# A nanobody against cobalamin adenosyltransferase

The surface this nanobody covers lies where helices meet exposed strands on cobalamin adenosyltransferase from Hyphomicrobiales. It presents a mixture of backbone groups, nonpolar side chains and charged residues. All structures and binding effects described here are computed, and none is measured.

Target sequence: MIETSMSQATALNVPCSIAVIGPDGYLLSFERQDGAMTGSVELAINKAFTAQIFNNGTDRLSVLAQPGAELFGIQHSHNGRVVVFGGGIPIQFQGQVIGAIGVSGGTVAEDVAIAETGAGILTERLVSCGA

Starting binder: EVQLLESGGGEVQPGGSLRLSCAASGFTLGYSRMSWYRQAPGKQREWVSTILPSGKTEYAESVKGRFTISRDNAKNTLYLQMSSLRAEDTAVYYCAKPGHYYSFELDDEEAIGYWGQGTLVTVKP

The predicted pose of the binder on its target:
Amino acid sequence: MIETSMSQATALNVPCSIAVIGPDGYLLSFERQDGAMTGSVELAINKAFTAQIFNNGTDRLSVLAQPGAELFGIQHSHNGRVVVFGGGIPIQFQGQVIGAIGVSGGTVAEDVAIAETGAGILTERLVSCGA
Amino acid sequence: EVQLLESGGGEVQPGGSLRLSCAASGFTLGYSRMSWYRQAPGKQREWVSTILPSGKTEYAESVKGRFTISRDNAKNTLYLQMSSLRAEDTAVYYCAKPGHYYSFELDDEEAIGYWGQGTLVTVKP
């Protein structure tokens, strides 16, 4: 699971940190590539956390958090752990959030692309069994 | 900025074929899950097909064996090859990309965050 996102990050030449959060909001898995910025470690974890608890991509949450928007100021919630820029994606099964992936280390667009690849591969495991 | 632009719709006789295209920008299509949806007049939008980052494909039962989803990563373009078209295939066809969350259910429309404008396919009676 994390290995697939790391392969995508390598293909994009983007050293990053990748975090996977479980259904209870606790960290299940974490990997930091060599060369990833120190700041990417906590950001990847907090992006996964934010995506999981709000059941929304952190890039989409960003739109709601702009000055004048409904959720302006949400980044101060949860002791400042809420991240309002892309790279966090929730994972659902049968309508339930079962976890999230968070990626940090590149541009926001690169982080989102790496997270989407990981989320896409993670969710493939049930496609052949979904009859 | 993610953008999806469908083309290739038109009028066709029953039993005919059409190929739809979806030009993507703002992301690398080959590393994303991509889907086709359609909406017939007066009906709810329904899932048609999905291609996964691995290249694996899945289809709604109503189109299996007649429709083929594919992509061209060099052109950043998604395709839907439709064959043996029937009157019930008349619909506006949409290219779709997840954005709200990723679901293990491939037909979970709620997970879609980005839609194209749609292209109309009309199968004449």
């Amino acid at each position: 699971m994390i290995e697939t996102s790391m392969s995508q990050a390598t293909a994009l030449n983007v050293p990053c940190s990748i975090a996977v959060i479980g259904p209870d909001g606790y960290l299940l898995s974490f990997e930091r590539q060599d060369g990833a910025m120190t700041g990417s470690v906590e950001l990847a974890i907090n992006k996964a956390f934010t995506a999981q608890i709000f059941n929304n991509g952190t890039d989409r949450l960003s739109v709601l958090a702009q000055p004048g928007a409904e959720l302006f100021g949400i980044q101060h919630s949860h002791n400042g752990r809420v991240v309002v820029f892309g790279g966090g994606i929730p994972i659902q099964f049968q309508g339930q959030v079962i976890g999230a992936i968070g990626v940090s280390g590149g541009t926001v667009a690169e982080d989102v692309a790496i997270a989407e690849t990981g989320a896409g591969i993670l969710t493939e495991r049930l496609v052949s069994c979904g009859a | 900025e993610v953008q999806l632009l469908e083309s290739g719709g038109g009028e066709v006789q029953p039993g005919g074929s059409l190929r739809l295209s979806c030009a993507a920008s703002g992301f690398t299509l080959g590393y994303s899950r991509m889907s086709w949806y359609r909406q017939a007049p007066g009906k709810q939008r329904e899932w048609v097909s999905t291609i996964l980052p691995s290249g694996k494909t899945e289809y709604a039962e109503s189109v299996k064996g007649r429709f083929t989803i594919s992509r061209d990563n060099a052109k950043n373009t998604l395709y839907l090859q439709m064959s043996s078209l029937r009157a019930e295939d008349t619909a506006v066809y949409y290219c779709a990309k997840p954005g709200h969350y990723y679901s293990f259910e491939l037909d979970d429309e709620e997970a879609i965050g980005y839609w194209g404008q749609g292209t109309l396919v009309t199968v004449k009676p």

Numbering runs sequentially along each chain and follows no antibody scheme. Every replacement is in the binder, and each trial builds on the best design so far.

## The three binding loops

Trial 1 puts glutamine in place of Tyr31 in CDR1 and tryptophan in place of Lys56 in CDR2, making a poorer predicted binder than the start. Neither design settles into a reliable pose, so contacts cannot explain the difference.

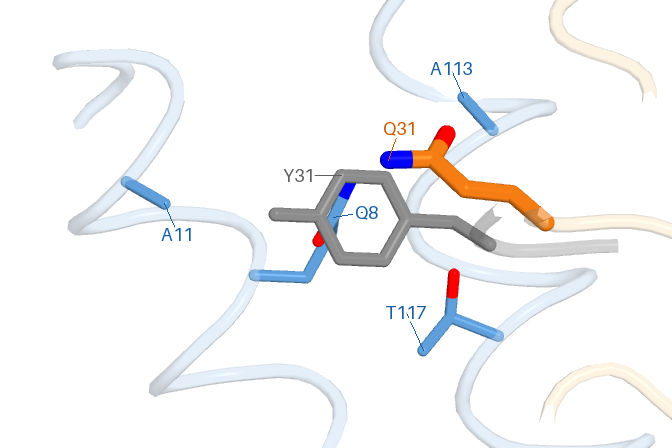
Glutamine (orange, new) in place of Tyr31 (gray, old), with target Gln8, Ala11, Ala113 and Thr117 in blue. Dashes in these pictures mark polar contacts in a single prediction; the discussion ignores those that don't recur across predictions.

In trial 2, with threonine in place of Tyr101 and phenylalanine in place of Tyr102, binding would probably be compromised. CDR3 gives up a ring at one position and a hydroxyl at the next, but without a dependable pose neither can be singled out.

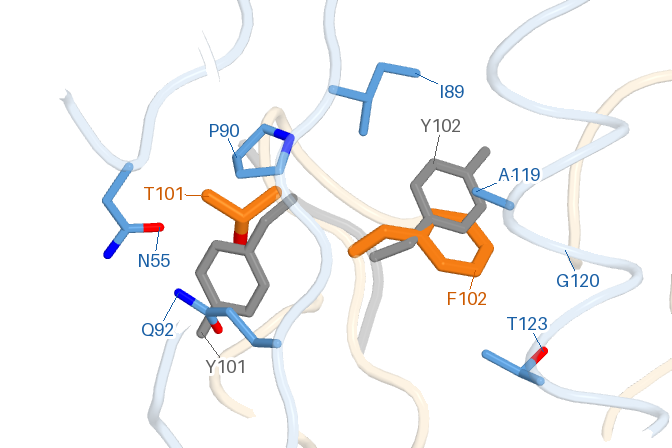
Threonine in place of Tyr101 and phenylalanine in place of Tyr102, near target Ile89, Pro90 and Gln92.

Trial 3 alters CDR1 with aspartate in place of Arg33, and the predicted grip loosens. A long positive side chain becomes short and negative, though its partners remain uncertain.

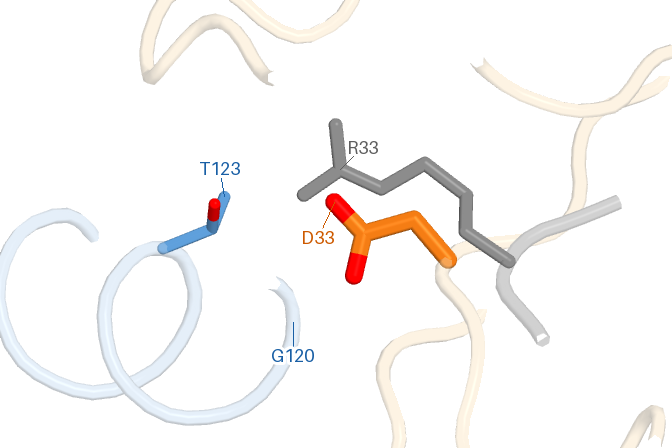
Aspartate in place of Arg33, with target Gly120 and Thr123.

In trial 4, phenylalanine in place of Tyr102 and tyrosine in place of Phe104 make a weaker predicted binder than the start. The pair effectively moves a hydroxyl along CDR3, and the pose stays unresolved.

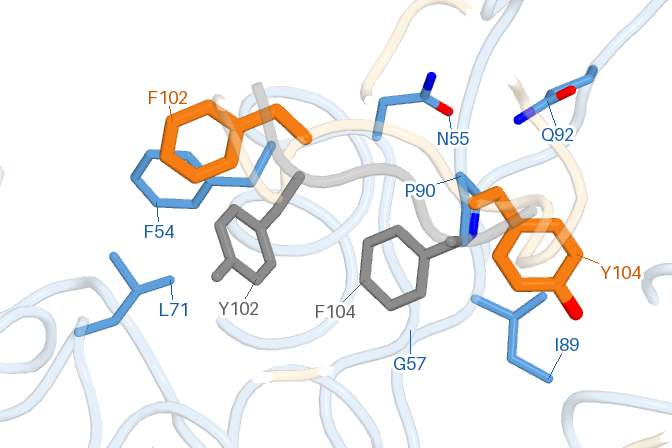
Phenylalanine in place of Tyr102 and tyrosine in place of Phe104, with the old binder laid onto the new pose near target Phe54, Ile89 and Gln92.

With arginine in place of Ser103 in trial 5, binding would probably suffer. CDR3 gains bulk and charge, but no trustworthy contacts show which matters. The start remains the best design so far.

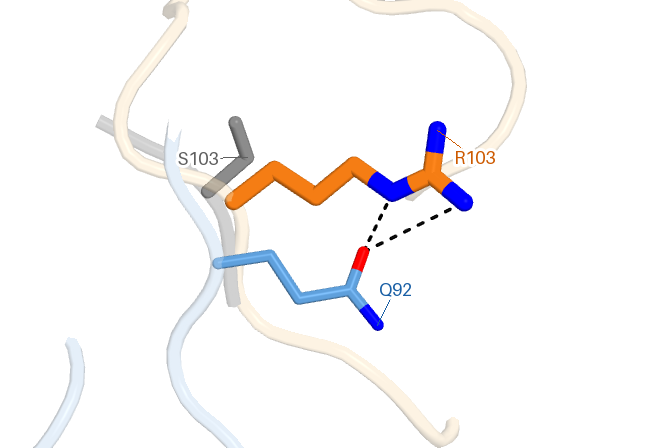
Arginine in place of Ser103, beside target Gln92.

## CDR2 and the target helix at Glu124

Trial 6 introduces lysine in place of Leu52, and the predicted grip stays about as it was. The binder can now be placed, with the lysine lying against target Glu124. Despite their opposite charges, no salt bridge appears, and the replacement is not kept.

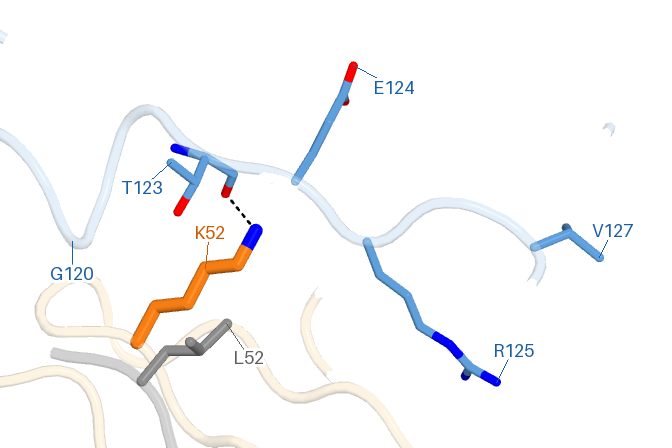
Lysine in place of Leu52, with target Thr123, Glu124 and Arg125.

In trial 7, phenylalanine in place of Leu52 makes a far better predicted binder than the start. The pose is now well defined, and the ring rests on target Glu124. Since lysine reaches the same residue without benefit, the gain plausibly comes from a broad, rigid face fitting the helix, where even glutamate offers nonpolar carbons. Phe52 is carried forward.

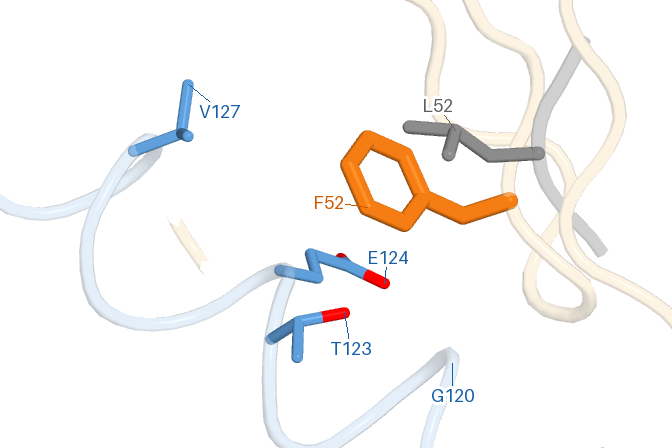
Phenylalanine in place of Leu52, with target Gly120, Thr123, Glu124 and Val127.

## CDR1, CDR3 and the helical face

In trial 8, with glutamine in place of Arg33 and lysine in place of Gly99, binding would probably improve. Arg33 lies against target Gly120 and hydrogen-bonds to target Thr123, whereas glutamine only grazes both. In CDR3, position 99 trades a faint contact with target Arg60 for one with target Glu116.

The neighbours also adjust. Binder Tyr31, Phe52 and Tyr102 gain packing against target Thr117, Thr123 and Ile91, respectively. Tyr31 loses a backbone-to-backbone hydrogen bond with target Thr117, while binder Pro53 and Phe104 lose their respective packing against target Thr117 and Ile91. The benefit may lie in this resettling, and neither replacement can be credited alone. Both are kept.

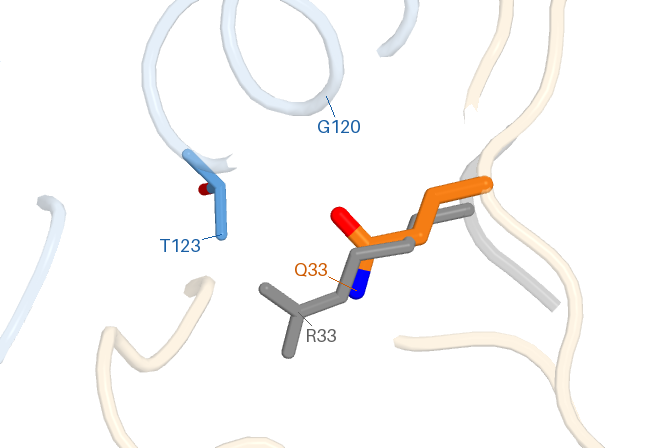
Glutamine in place of Arg33, beside target Gly120 and Thr123.

Trial 9 puts histidine in place of Gln33, and the modelled grip loosens sharply. Glutamine's light contacts with target Gly120 and Thr123 give way to an uncertain pose. A rigid ring may fit poorly where flexible glutamine or arginine can be accommodated.

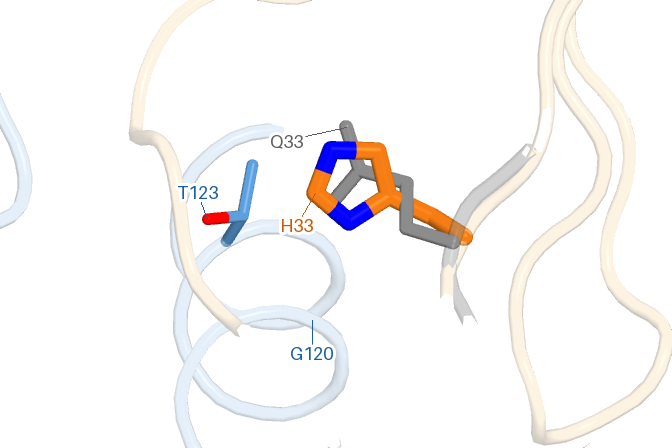
Histidine in place of Gln33, laid onto the earlier design's pose beside target Gly120 and Thr123.

In trial 10, phenylalanine in place of Tyr31 makes a far poorer predicted binder than the best design so far. Tyrosine nestles against target Gln8 and Thr117 and hydrogen-bonds to the latter through its backbone. With phenylalanine, the binder cannot be reliably placed. Only the hydroxyl is removed, so it appears important, although these contacts do not explain why.

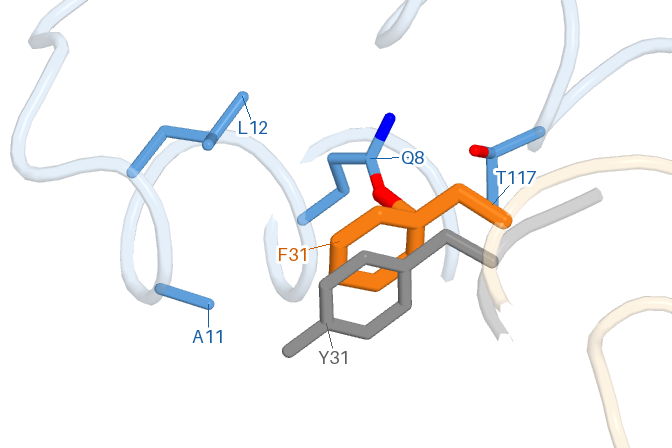
Phenylalanine in place of Tyr31, with target Gln8, Ala11, Leu12 and Thr117.

## CDR3 along the target strand

With valine in place of Phe104 in trial 11, binding would probably improve. Valine preserves the backbone hydrogen bond with target Gln92 and the packing against target Phe93, Leu126 and Val127, while giving up target Ile98, Gly130 and Ala131. Its compact, branched side chain favors an extended backbone, which may suit this strand better than a large ring. Val104 is carried forward.

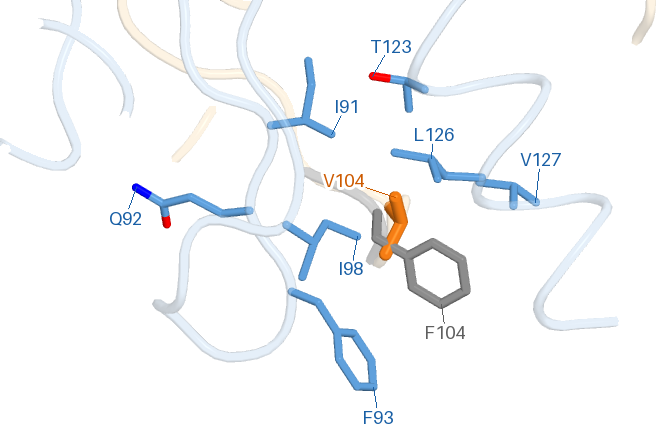
Valine in place of Phe104, among target Gln92, Phe93, Leu126 and Val127.

Trial 12 puts phenylalanine in place of Tyr102, leaving the predicted grip essentially unchanged. Both residues contact target Ile89, Glu116, Ala119 and Gly120 and pair their backbones with target Pro90 and Gln92. Phenylalanine also reaches target Ile91. The hydroxyl seems dispensable here, but with no clear gain Tyr102 stays.

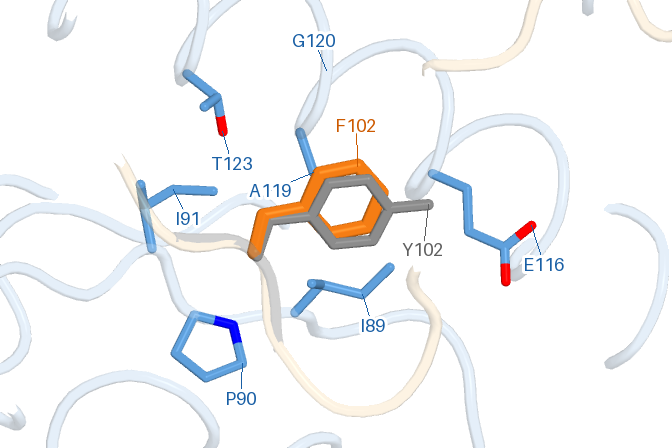
Phenylalanine in place of Tyr102, among target Ile89, Ile91, Glu116 and Ala119.

In trial 13, phenylalanine in place of both Tyr31 and Ser103 makes a much poorer predicted binder. The pose becomes unreliable, leaving no clear counterpart to tyrosine's contacts with target Gln8 and Thr117 or serine's slight touch on target Gln92 and Thr123. The replacement at 31 is very damaging alone, so the effect at 103 is unknown.

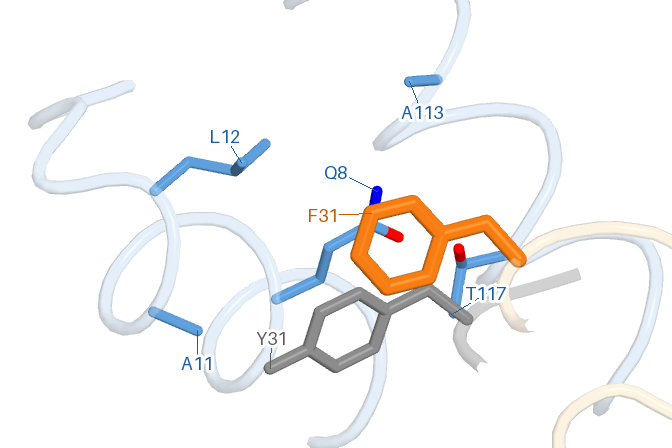
Phenylalanine in place of Tyr31, near target Gln8, Leu12, Ala113 and Thr117.

## Along the target helix from Glu116 to Ser128

With methionine in place of Phe52 in trial 14, binding would probably be severely compromised. The ring covers target Thr123 and Glu124, while methionine yields no dependable pose. As with the starting leucine, nonpolar character alone seems insufficient.

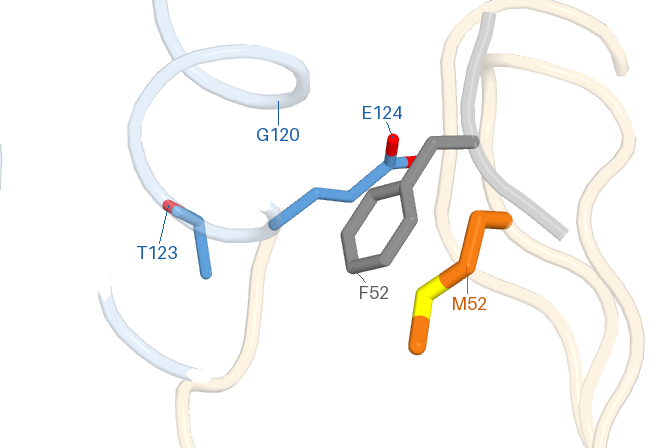
Methionine in place of Phe52, with target Gly120, Thr123 and Glu124.

Trial 15 introduces arginine in place of Phe52, and the predicted grip weakens greatly. The ring's seat on target Thr123 and Glu124 again gives way to an unresolved pose. Together with the lysine variant, this suggests that complementary charge cannot substitute for aromatic shape here.

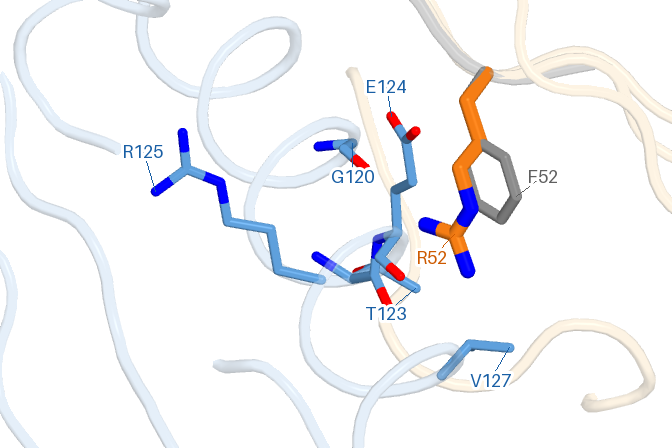
Arginine in place of Phe52, laid onto the earlier design's pose near target Thr123, Glu124 and Arg125.

In trial 16, phenylalanine in place of Tyr31 and threonine in place of Tyr102 make a far weaker predicted binder. Residue 31 shifts from target Gln8 and Thr117 to target Leu12 and Ala113. Threonine retains contact with target Ala119 and both touches and hydrogen-bonds to target Thr123, but loses tyrosine's other packing and its backbone pairing with the strand. That loss may contribute, though Phe31 alone suffices for a large decline.

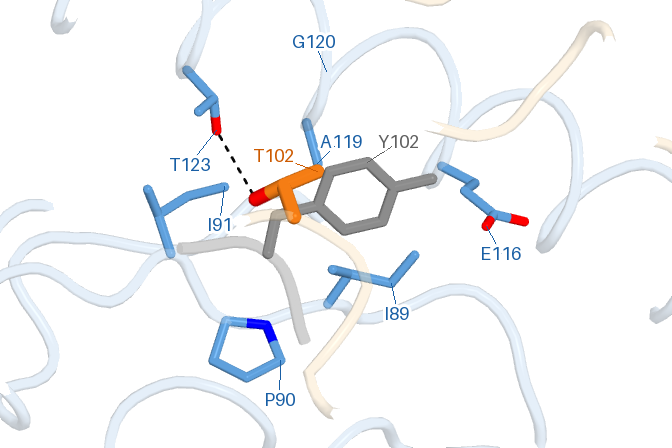
Threonine in place of Tyr102, with target Ile89, Pro90, Ala119 and Thr123.

With arginine in place of Lys56 in trial 17, binding would probably be about the same. Both long, positive side chains lean on target Glu124 and hydrogen-bond to target Ser128. Arginine adds a hydrogen bond to the backbone of target Glu124, while binder His100 loses one to target Asp59. These changes may cancel, and Lys56 stays.

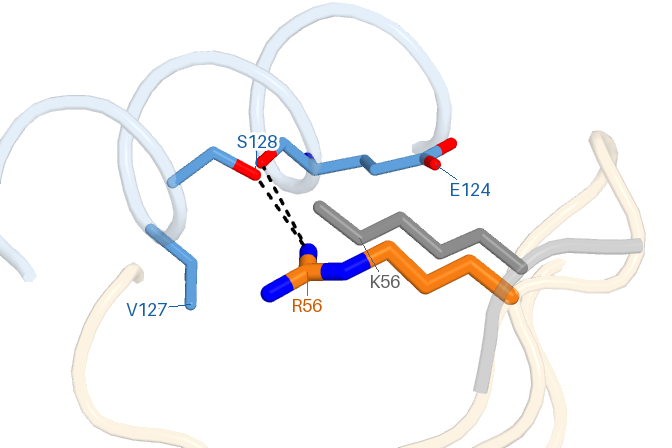
Arginine in place of Lys56, beside target Glu124, Val127 and Ser128.

## The whole interface

The best design overall comes from trial 11 and carries Gln33, Phe52, Lys99 and Val104. It is predicted to bind far better than the start, with a confidently modelled interface.

Final binder: EVQLLESGGGEVQPGGSLRLSCAASGFTLGYSQMSWYRQAPGKQREWVSTIFPSGKTEYAESVKGRFTISRDNAKNTLYLQMSSLRAEDTAVYYCAKPKHYYSVELDDEEAIGYWGQGTLVTVKP

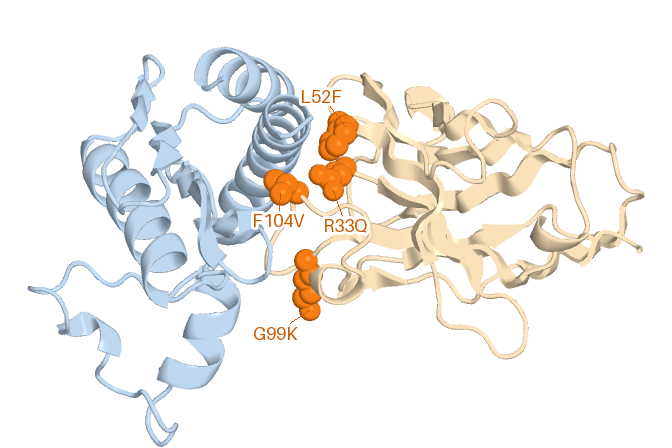
The final complex, with the target pale blue, the binder pale orange and side chains that differ from the start as orange spheres.

Against the target's helices, the predictions favor phenylalanine at binder position 52, over target Thr123 and Glu124, and tyrosine at binder position 31, against target Gln8 and Thr117. Lysine and arginine serve equally at binder position 56, while Gln33 and Lys99 are supported as a pair. Binder Ser54 hydrogen-bonds to target Glu124 and binder Lys97 forms a salt bridge with target Glu116, though neither is tested by replacement.

Along the strand, the predictions favor a CDR3 backbone paired with target Pro90 and Gln92. In that loop they favor a compact nonpolar valine at 104 and accept either tyrosine or phenylalanine at 102. Elsewhere in the binder, they argue against removing the Tyr31 hydroxyl, placing histidine or aspartate at 33, or exchanging the ring at 52 for a flexible chain, whether nonpolar or positively charged.